# Fitting an antibody to a helical patch of a Parabacteroides protein

The surface this antibody Fv covers is mostly helical, with aromatic and aliphatic side chains lying beside charged ones. It belongs to an HTH araC/xylS-type domain-containing protein from Parabacteroides.

Target: MQTFTGENFNGYINRLRLDYSLVLLKDFKHYTIEAVAIDSGFGNVRTYQRIFRDKYGMTPMEYRKTQG

Starting antibody: VH: QVQLQQSGPGLVKPSQTLSLTCGISGDSVTTSGVSWNWLRQSPSRGLEWLGRTFLLVRWYNDYAVSMKSRITINPDTSRNQFSLQLNSVTPEDTAVYYCARSLPRPGSPFQVRFDVWGRGTLVTVSS VL: QSVLTQPPSASGTPGQRVTISCSGSSSIIGRNDVNWYQQVPGKPPKLLIYYNDERPSGVSDRFSGSKSGTSASLAISGLQSEDEADYYCEALDSSVFGYVFGGGTKLTVL

A model of the two together, with the target as the first chain:
């Protein structure tokens, strides 16, 4: 797997998906967490919440609340 | 109406650095998820994507595998523009260079469309 | 040789329907959406069709796109003299991450 930033391609893809989801959580506060997951490219909310919690130690909804 | 204004020299000597700038009006280089790209077109190679820069929660750079040892693309937020630096050029780098905006597809953010293009700058690499 | 293969030329008479093909691999067209661009000589490419079959605002409904398997197609119905241009397909290559273009098809209106 080629890398673009010193991480493998799958790792890069998931980092981009997570970062895209942070923008949606902040800027589209009326989106459901399921809509955020799908629009970020995770395929389903269950996968998104697991990967998000693994990375940030909290749920996407908990994170949204910290953003004001 | 988003418009892209390219500038930079049209003649570069071999082994030197090709430098181009793309100014943006009607949009911001910092617009979340919008990508700012460089491409080029030549008779022998056709259209080639070279790389991009974009902002989400942090700045990203992606470069074509063939270019990544020689290319740098940088945003300039104070001037609302972005640049191309291509090092160690040879005559094979002679092409019309384009800057372009690309927009991500919801649900598949790596899938994009190049919806606004600059007018192009012919850069000739010759002694 | 382009990673995306297009016929180098196509032609038709006014009023006809013309199709332009674009074929690639499973890691490109098989997995990813195809965009199409029109280029009039001396001008930059212009987005014509995106994500296989979507039209930007201002593009005539005479232009349509489709994708099946590892092949995509651009169709132009009611051919007009101003459709004479070069046409390029484009897609993400998932195997090495990059956007790749076909070699282009020069359309002549007879």
């Amino acid at each position: 797997m080629q890398t673009f930033t010193g991480e493998n391609f799958n790792g890069y893809i998931n980092r981009l998906r997570l970062d895209y989801s942070l923008v949606l959580l902040k800027d589209f506060k009326h989106y459901t967490i399921e809509a955020v997951a799908i629009d970020s490219g995770f395929g389903n909310v269950r996968t998104y919440q697991r990967i998000f919690r693994d990375k940030y130690g909290m749920t996407p909804m908990e994170y949204r609340k910290t953003q004001g | 109406q988003v418009q892209l204004q390219q500038s930079g020299p049209g003649l570069v000597k071999p082994s030197q650095t090709l430098s181009l700038t793309c100014g943006i009006s009607g949009d911001s280089v910092t617009t979340s998820g919008v990508s700012w790209n460089w491409l080029r077109q030549s008779p022998s190679r056709g259209l080639e994507w070279l790389g991009r820069t974009f902002l989400l929660v942090r700045w990203y750079n992606d470069y074509a595998v063939s270019m990544k040892s020689r290319i740098t693309i940088n945003p300039d937020t104070s001037r609302n523009q972005f640049s191309l630096q291509l090092n160690s050029v040879t005559p094979e780098d002679t092409a019309v260079y384009y800057c372009a905006r690309s927009l991500p597809r919801p649900g598949s953010p790596f899938q994009v469309r190049f919806d606004v293009w600059g007018r192009g700058t012919l850069v000739t690499v010759s002694s | 040789q382009s990673v995306l293969t297009q016929p180098p030329s196509a032609s038709g008479t006014p009023g006809q329907r013309v199709t332009i093909s674009c074929s690639g691999s499973s890691s490109i067209i098989g997995r990813n959406d195809v965009n199409w661009y029109q280029q009039v000589p001396g001008k930059p490419p212009k987005l014509l069709i995106y994500y296989n079959d979507e039209r930007p605002s201002g593009v005539s409904d005479r232009f349509s796109g489709s994708k099946s398997g590892t092949s995509a197609s651009l169709a132009i119905s009611g051919l007009q003299s101003e459709d004479e241009a070069d046409y390029y397909c484009e897609a993400l290559d998932s195997s090495v991450f990059g956007y790749v273009f076909g070699g282009g098809t020069k359309l002549t209106v007879l």

All structures here are computed, and every verdict on binding is a prediction from them, not a measurement. Numbering is sequential along each chain, and each mutant is built on and compared with the baseline, the best design so far.

## Mutant 1

Problem: Heavy-chain Leu56 rests against target Asp19, Tyr20 and Val23, and heavy-chain Val57 against target Asp19 and Leu22. What happens with glycine in place of Leu56 and proline in place of Val57?

Solution: The mutant is a far poorer predicted binder, with no reliable pose. Glycine removes a packing side chain, and either mutation may distort the loop.

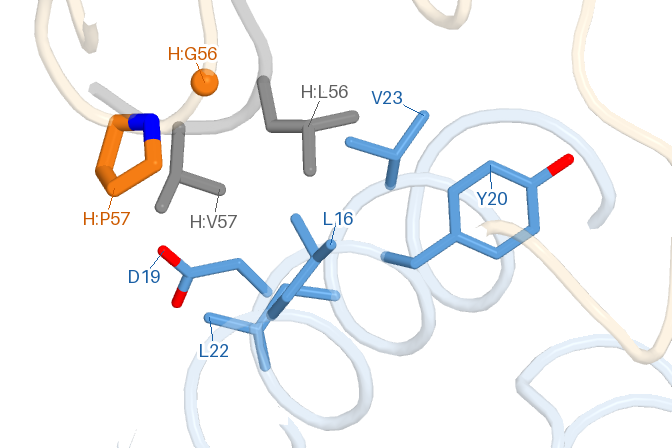
Heavy-chain Gly56 and Pro57, overlaid on the baseline pose near target Asp19, Tyr20 and Leu22, with old side chains gray, new orange and target blue. Only one of the repeated predictions is pictured each time, with dashes for its possible hydrogen bonds; the text counts only contacts that most of the models share.

## Mutant 2

Problem: Heavy-chain Leu56 and Pro104 both contact target Tyr20, while light-chain Ser94 grazes target Phe9. How do tryptophan, asparagine and threonine fare in their respective places?

Solution: Together they are predicted to impair binding greatly. The modelled placement is uncertain, so crowding by tryptophan is only a guess.

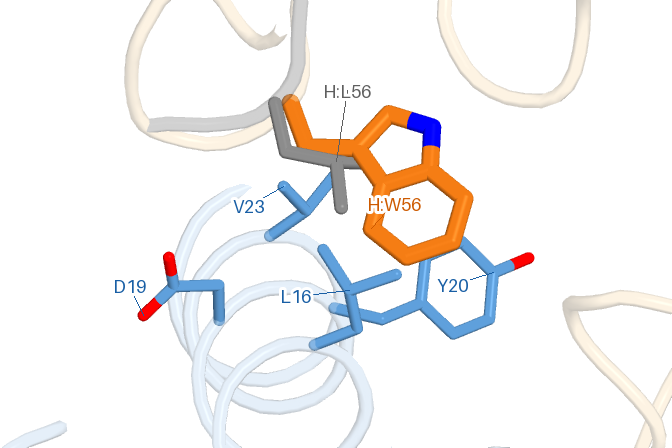
Tryptophan in place of heavy-chain Leu56, near target Asp19, Tyr20 and Val23.

## Mutant 3

Problem: Heavy-chain Phe54 touches target Leu16. Heavy-chain Tyr60 lies against target Tyr12, Leu16 and Asp19, hydrogen-bonding to Arg15 and Asp19. Can leucine stand in for both?

Solution: This is a much poorer predicted binder, without a dependable pose. Leucine keeps the hydrophobicity, suggesting that ring shape or hydrogen bonding matters.

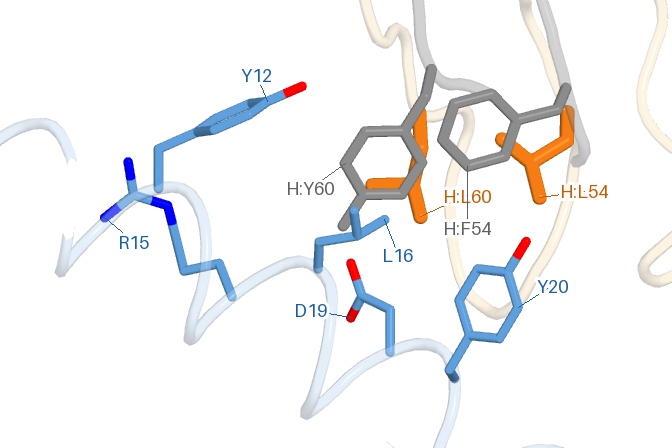
Leucines in place of heavy-chain Phe54 and Tyr60, near target Leu16 and Asp19.

## Mutant 4

Problem: What about tryptophan in place of heavy-chain Pro104, which meets target Tyr20, and leucine in place of light-chain Ser94, which skims target Phe9?

Solution: The pair is predicted to impair binding. No trustworthy pose emerges to show why.

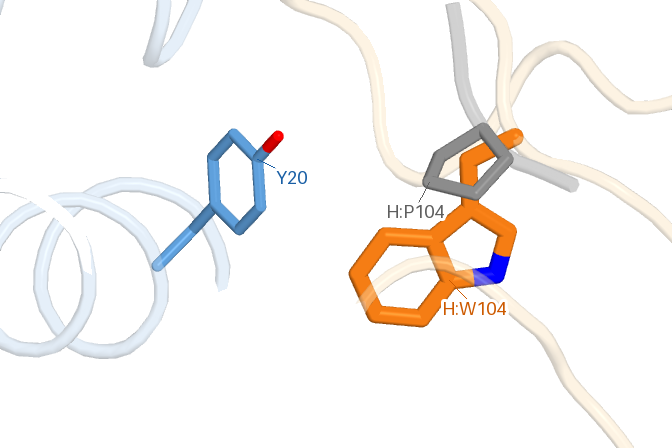
Tryptophan in place of heavy-chain Pro104, beside target Tyr20.

## Mutant 5

Problem: Heavy-chain Tyr60 hydrogen-bonds to target Arg15 and Asp19, and light-chain Val96 touches target Gln2. What follows from phenylalanine in place of Tyr60 and asparagine in place of Val96?

Solution: A far poorer predicted binder results, its placement unresolved. The missing hydroxyl is a plausible cause, though asparagine may contribute.

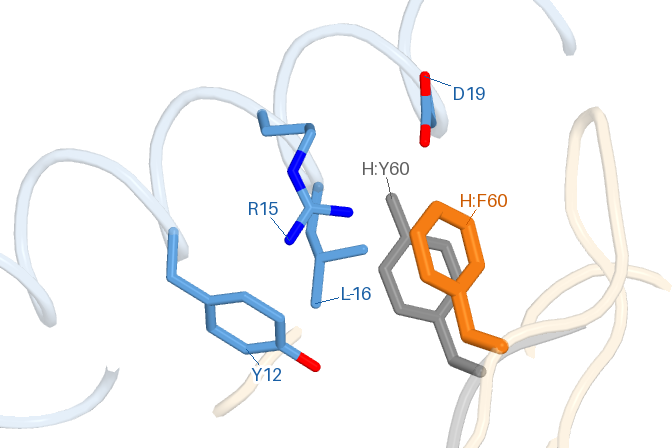
Phenylalanine in place of heavy-chain Tyr60, near target Arg15 and Asp19.

## Mutant 6

Problem: What happens with leucine in place of heavy-chain Tyr60, a partner of target Asp19, and arginine in place of light-chain Ser94, at the edge of target Phe9?

Solution: The mutations are predicted to impair binding severely, and the pose is unclear. Losing both ring and hydroxyl probably hurts, but arginine's effect cannot be separated.

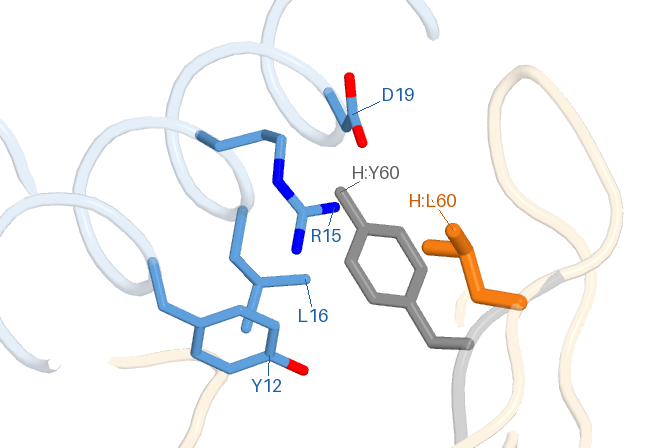
Leucine in place of heavy-chain Tyr60, near target Tyr12, Leu16 and Asp19.

## Mutant 7

Problem: Heavy-chain Val57 contacts target Asp19 and Leu22, while heavy-chain Pro106 hardly reaches target Asp39. How do threonine in place of Val57 and lysine in place of Pro106 fare?

Solution: The mutant is a better predicted binder and becomes the baseline. Threonine, shaped like valine, keeps the packing and adds side-chain and backbone hydrogen bonds to target Asp19. Lysine settles against the acidic target Asp39. These gains apparently outweigh losing heavy-chain Arg58's salt bridge to target Asp19 and some packing on target Tyr12.

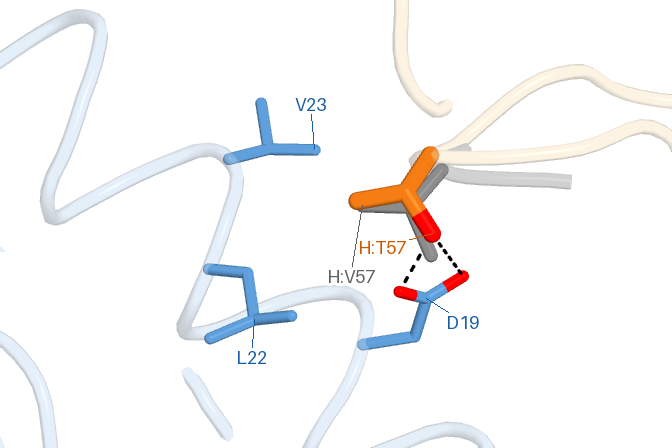
Threonine in place of heavy-chain Val57, near target Asp19 and Leu22.

## Mutant 8

Problem: Heavy-chain Leu56 contacts target Asp19 and Tyr20, heavy-chain Thr57 hydrogen-bonds to Asp19, and heavy-chain Gly107 bonds backbone to backbone with target Asp39. What if glutamine, isoleucine and asparagine take their respective places?

Solution: The result is a far poorer predicted binder with no settled pose. Isoleucine lacks threonine's hydroxyl, and replacing glycine may strain the backbone.

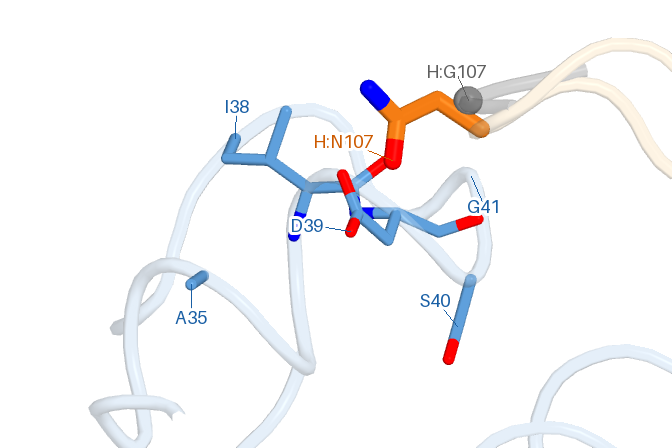
Asparagine in place of heavy-chain Gly107, overlaid on the baseline pose near target Asp39.

## Mutant 9

Problem: Heavy-chain Tyr60 hydrogen-bonds to target Asp19, light-chain Val96 now has no lasting contact, and light-chain Phe97 meets target Phe9. How do phenylalanine, isoleucine and methionine fare in their respective places?

Solution: Though conservative, they are predicted to impair binding sharply. The pose is unreliable, but the tyrosine hydroxyl is again a suspect.

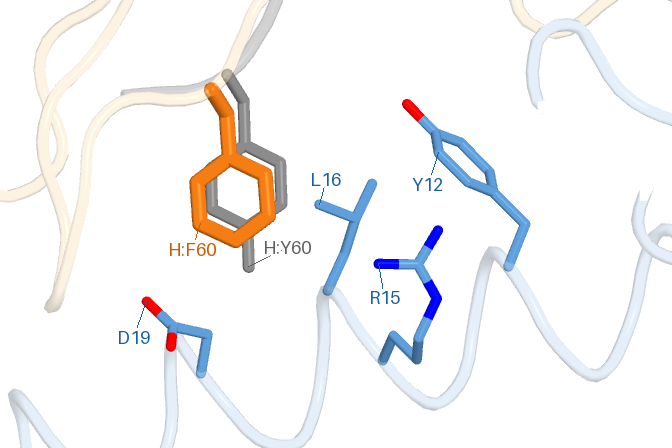
Phenylalanine in place of heavy-chain Tyr60, near target Leu16 and Asp19.

## Mutant 10

Problem: Heavy-chain Thr57 engages target Asp19 and Leu22, and heavy-chain Pro109 touches target Ser40. What about asparagine in place of Thr57 and phenylalanine in place of Pro109?

Solution: This mutant is a much poorer predicted binder. Asparagine still hydrogen-bonds to target Asp19 but loses the backbone bond and the Leu22 contact. Phenylalanine reaches target Tyr20, perhaps at the cost of loop rigidity.

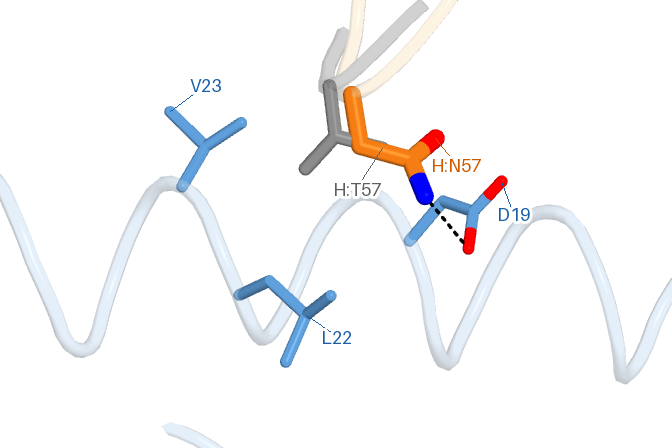
Asparagine in place of heavy-chain Thr57, near target Asp19 and Leu22.

## Mutant 11

Problem: Light-chain Leu92 makes no stable contact, and light-chain Ser94 brushes target Phe9. What comes of phenylalanine in place of Leu92 and threonine in place of Ser94?

Solution: They are predicted to impair binding. Both new residues press against target Phe9, so the contacts do not explain the result.

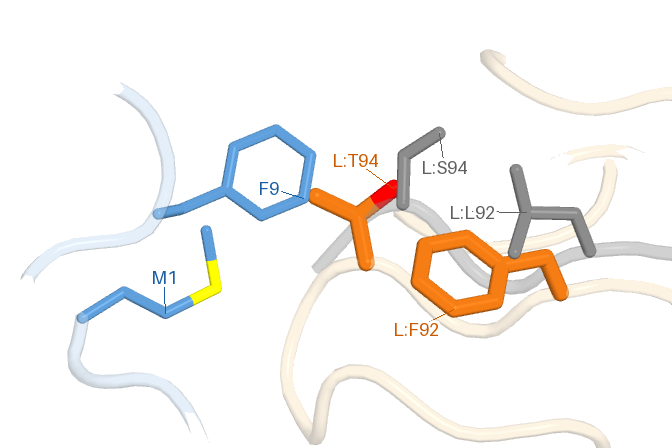
Light-chain Phe92 and Thr94 in place of leucine and serine, near target Met1 and Phe9.

## Mutant 12

Problem: What if threonine in place of light-chain Ser94, beside target Phe9, comes instead with serine in place of heavy-chain Gln111, which lacks a regular contact?

Solution: Predicted binding is essentially unchanged, and the baseline stays. Threonine meets target Phe9 without evident benefit, while the new serine remains unengaged.

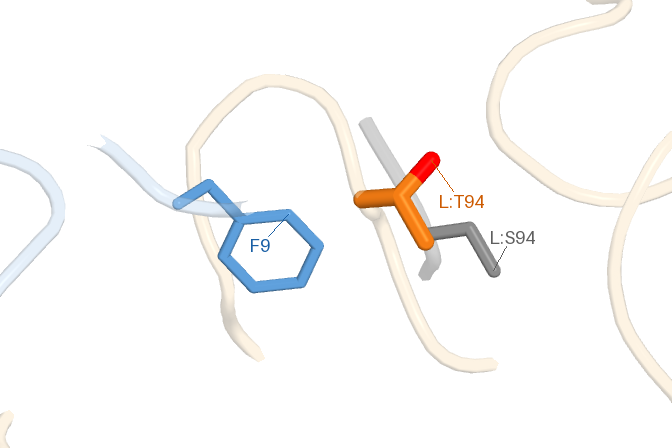
Threonine in place of light-chain Ser94, beside target Phe9.

## Mutant 13

Problem: Heavy-chain Arg58 sits near the like-charged target Arg15, heavy-chain Asn61 grazes target Tyr12, and light-chain Leu92 has no firm contact. What happens with glutamate, histidine and phenylalanine in their respective places?

Solution: The trio is predicted to improve binding and is carried forward. Phenylalanine contacts target Phe9, and histidine skims target Phe4 and Tyr12. Glutamate may relieve repulsion from target Arg15, but lies near the like-charged Asp19. No single mutation can take the credit.

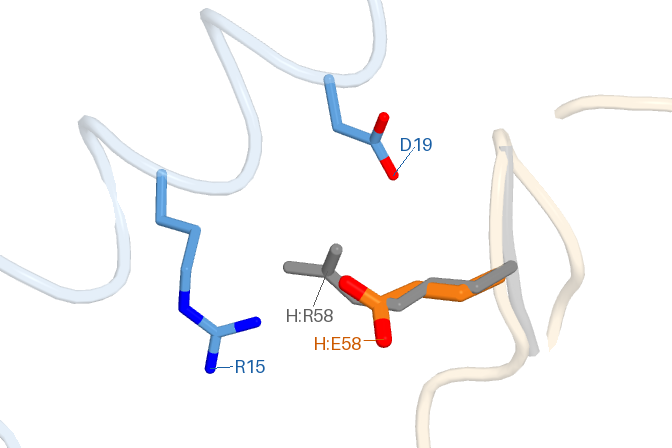
Glutamate in place of heavy-chain Arg58, near target Arg15 and Asp19.

## Mutant 14

Problem: Light-chain Ser94 now rests on target Phe9, while light-chain Gly98 has no consistent contact. How do threonine in place of Ser94 and alanine in place of Gly98 fare?

Solution: A better predicted binder emerges and becomes the baseline. Threonine keeps the Phe9 contact, and alanine adds none. Heavy-chain Leu56 and Pro109 gain target Leu16, and heavy-chain Phe110 gains target Phe9, although Leu56 leaves target Val23. The benefit may therefore be an indirect reseating of the interface.

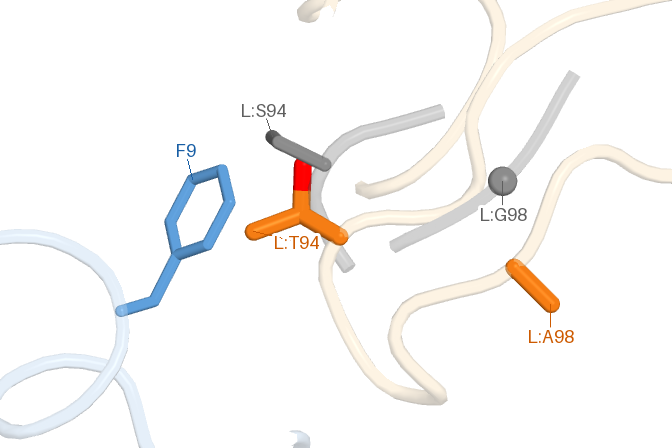
Light-chain Thr94 and Ala98 in place of serine and glycine, with target Phe9.

## Mutant 15

Problem: Heavy-chain Tyr60 engages target Tyr12, Leu16 and Asp19, and light-chain Thr94 touches target Phe9. What about serine in place of Tyr60 and leucine in place of Thr94?

Solution: The pair is predicted to impair binding greatly, leaving no credible pose. Serine has a hydroxyl but probably lacks tyrosine's reach, and leucine may also fit badly.

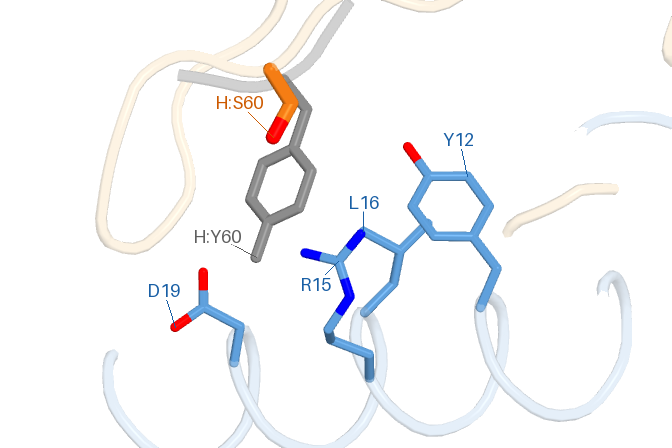
Serine in place of heavy-chain Tyr60, overlaid on the baseline pose near target Tyr12 and Asp19.

## Mutant 16

Problem: Heavy-chain Lys106 now forms a salt bridge with target Asp39, light-chain Thr94 contacts target Phe9, and light-chain Val96 has no steady partner. What if proline, serine and histidine take their respective places?

Solution: The mutant is a poorer predicted binder. Proline and serine only graze those partners, and histidine finds none. Losing the salt bridge and the heavy-chain packing gained in mutant 14 likely contributes.

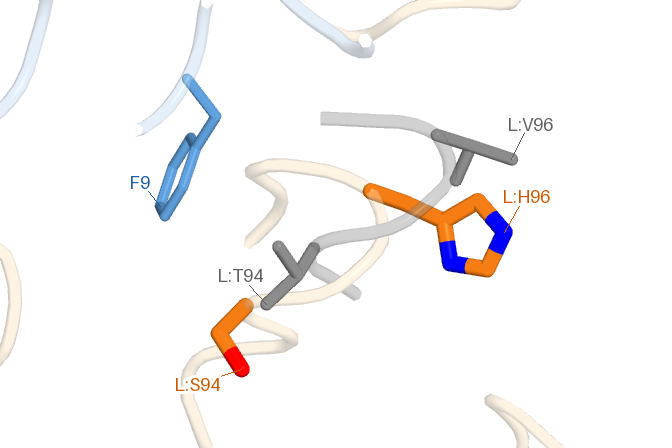
Light-chain Ser94 and His96 in place of threonine and valine, with target Phe9.

## What this target wants

The best design is mutant 14, a far better predicted binder than the start, with a confidently modelled interface. It carries heavy-chain Thr57, Glu58, His61 and Lys106, and light-chain Phe92, Thr94 and Ala98.

Final antibody: VH: QVQLQQSGPGLVKPSQTLSLTCGISGDSVTTSGVSWNWLRQSPSRGLEWLGRTFLLTEWYHDYAVSMKSRITINPDTSRNQFSLQLNSVTPEDTAVYYCARSLPRKGSPFQVRFDVWGRGTLVTVSS VL: QSVLTQPPSASGTPGQRVTISCSGSSSIIGRNDVNWYQQVPGKPPKLLIYYNDERPSGVSDRFSGSKSGTSASLAISGLQSEDEADYYCEAFDTSVFAYVFGGGTKLTVL

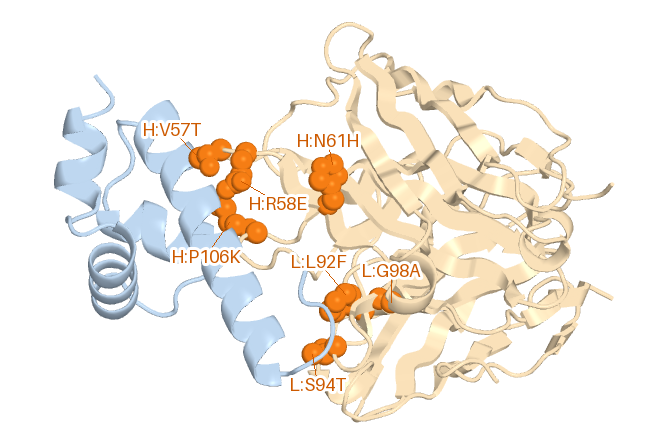
The final complex, with the target pale blue, the binder pale orange and mutated side chains as orange spheres.

The predictions favor hydrophobic cover for target Phe9, Tyr12, Ile13, Leu16 and Tyr20, supplied by heavy-chain Phe54, Leu56, Pro109 and Phe110 and light-chain Phe92 and Phe97, alongside the small Thr94. They also favor polar partners for the aspartates: heavy-chain Thr57 and Tyr60 both pack and hydrogen-bond at target Asp19, while heavy-chain Lys106 and Gly107 offer target Asp39 a positive charge and a backbone bond.

Mutations always come in groups here, so individual roles remain inferences. Still, the predictions argue against replacing heavy-chain Tyr60 or Leu56, putting proline, isoleucine or asparagine at heavy-chain position 57, or placing leucine or arginine at light-chain position 94.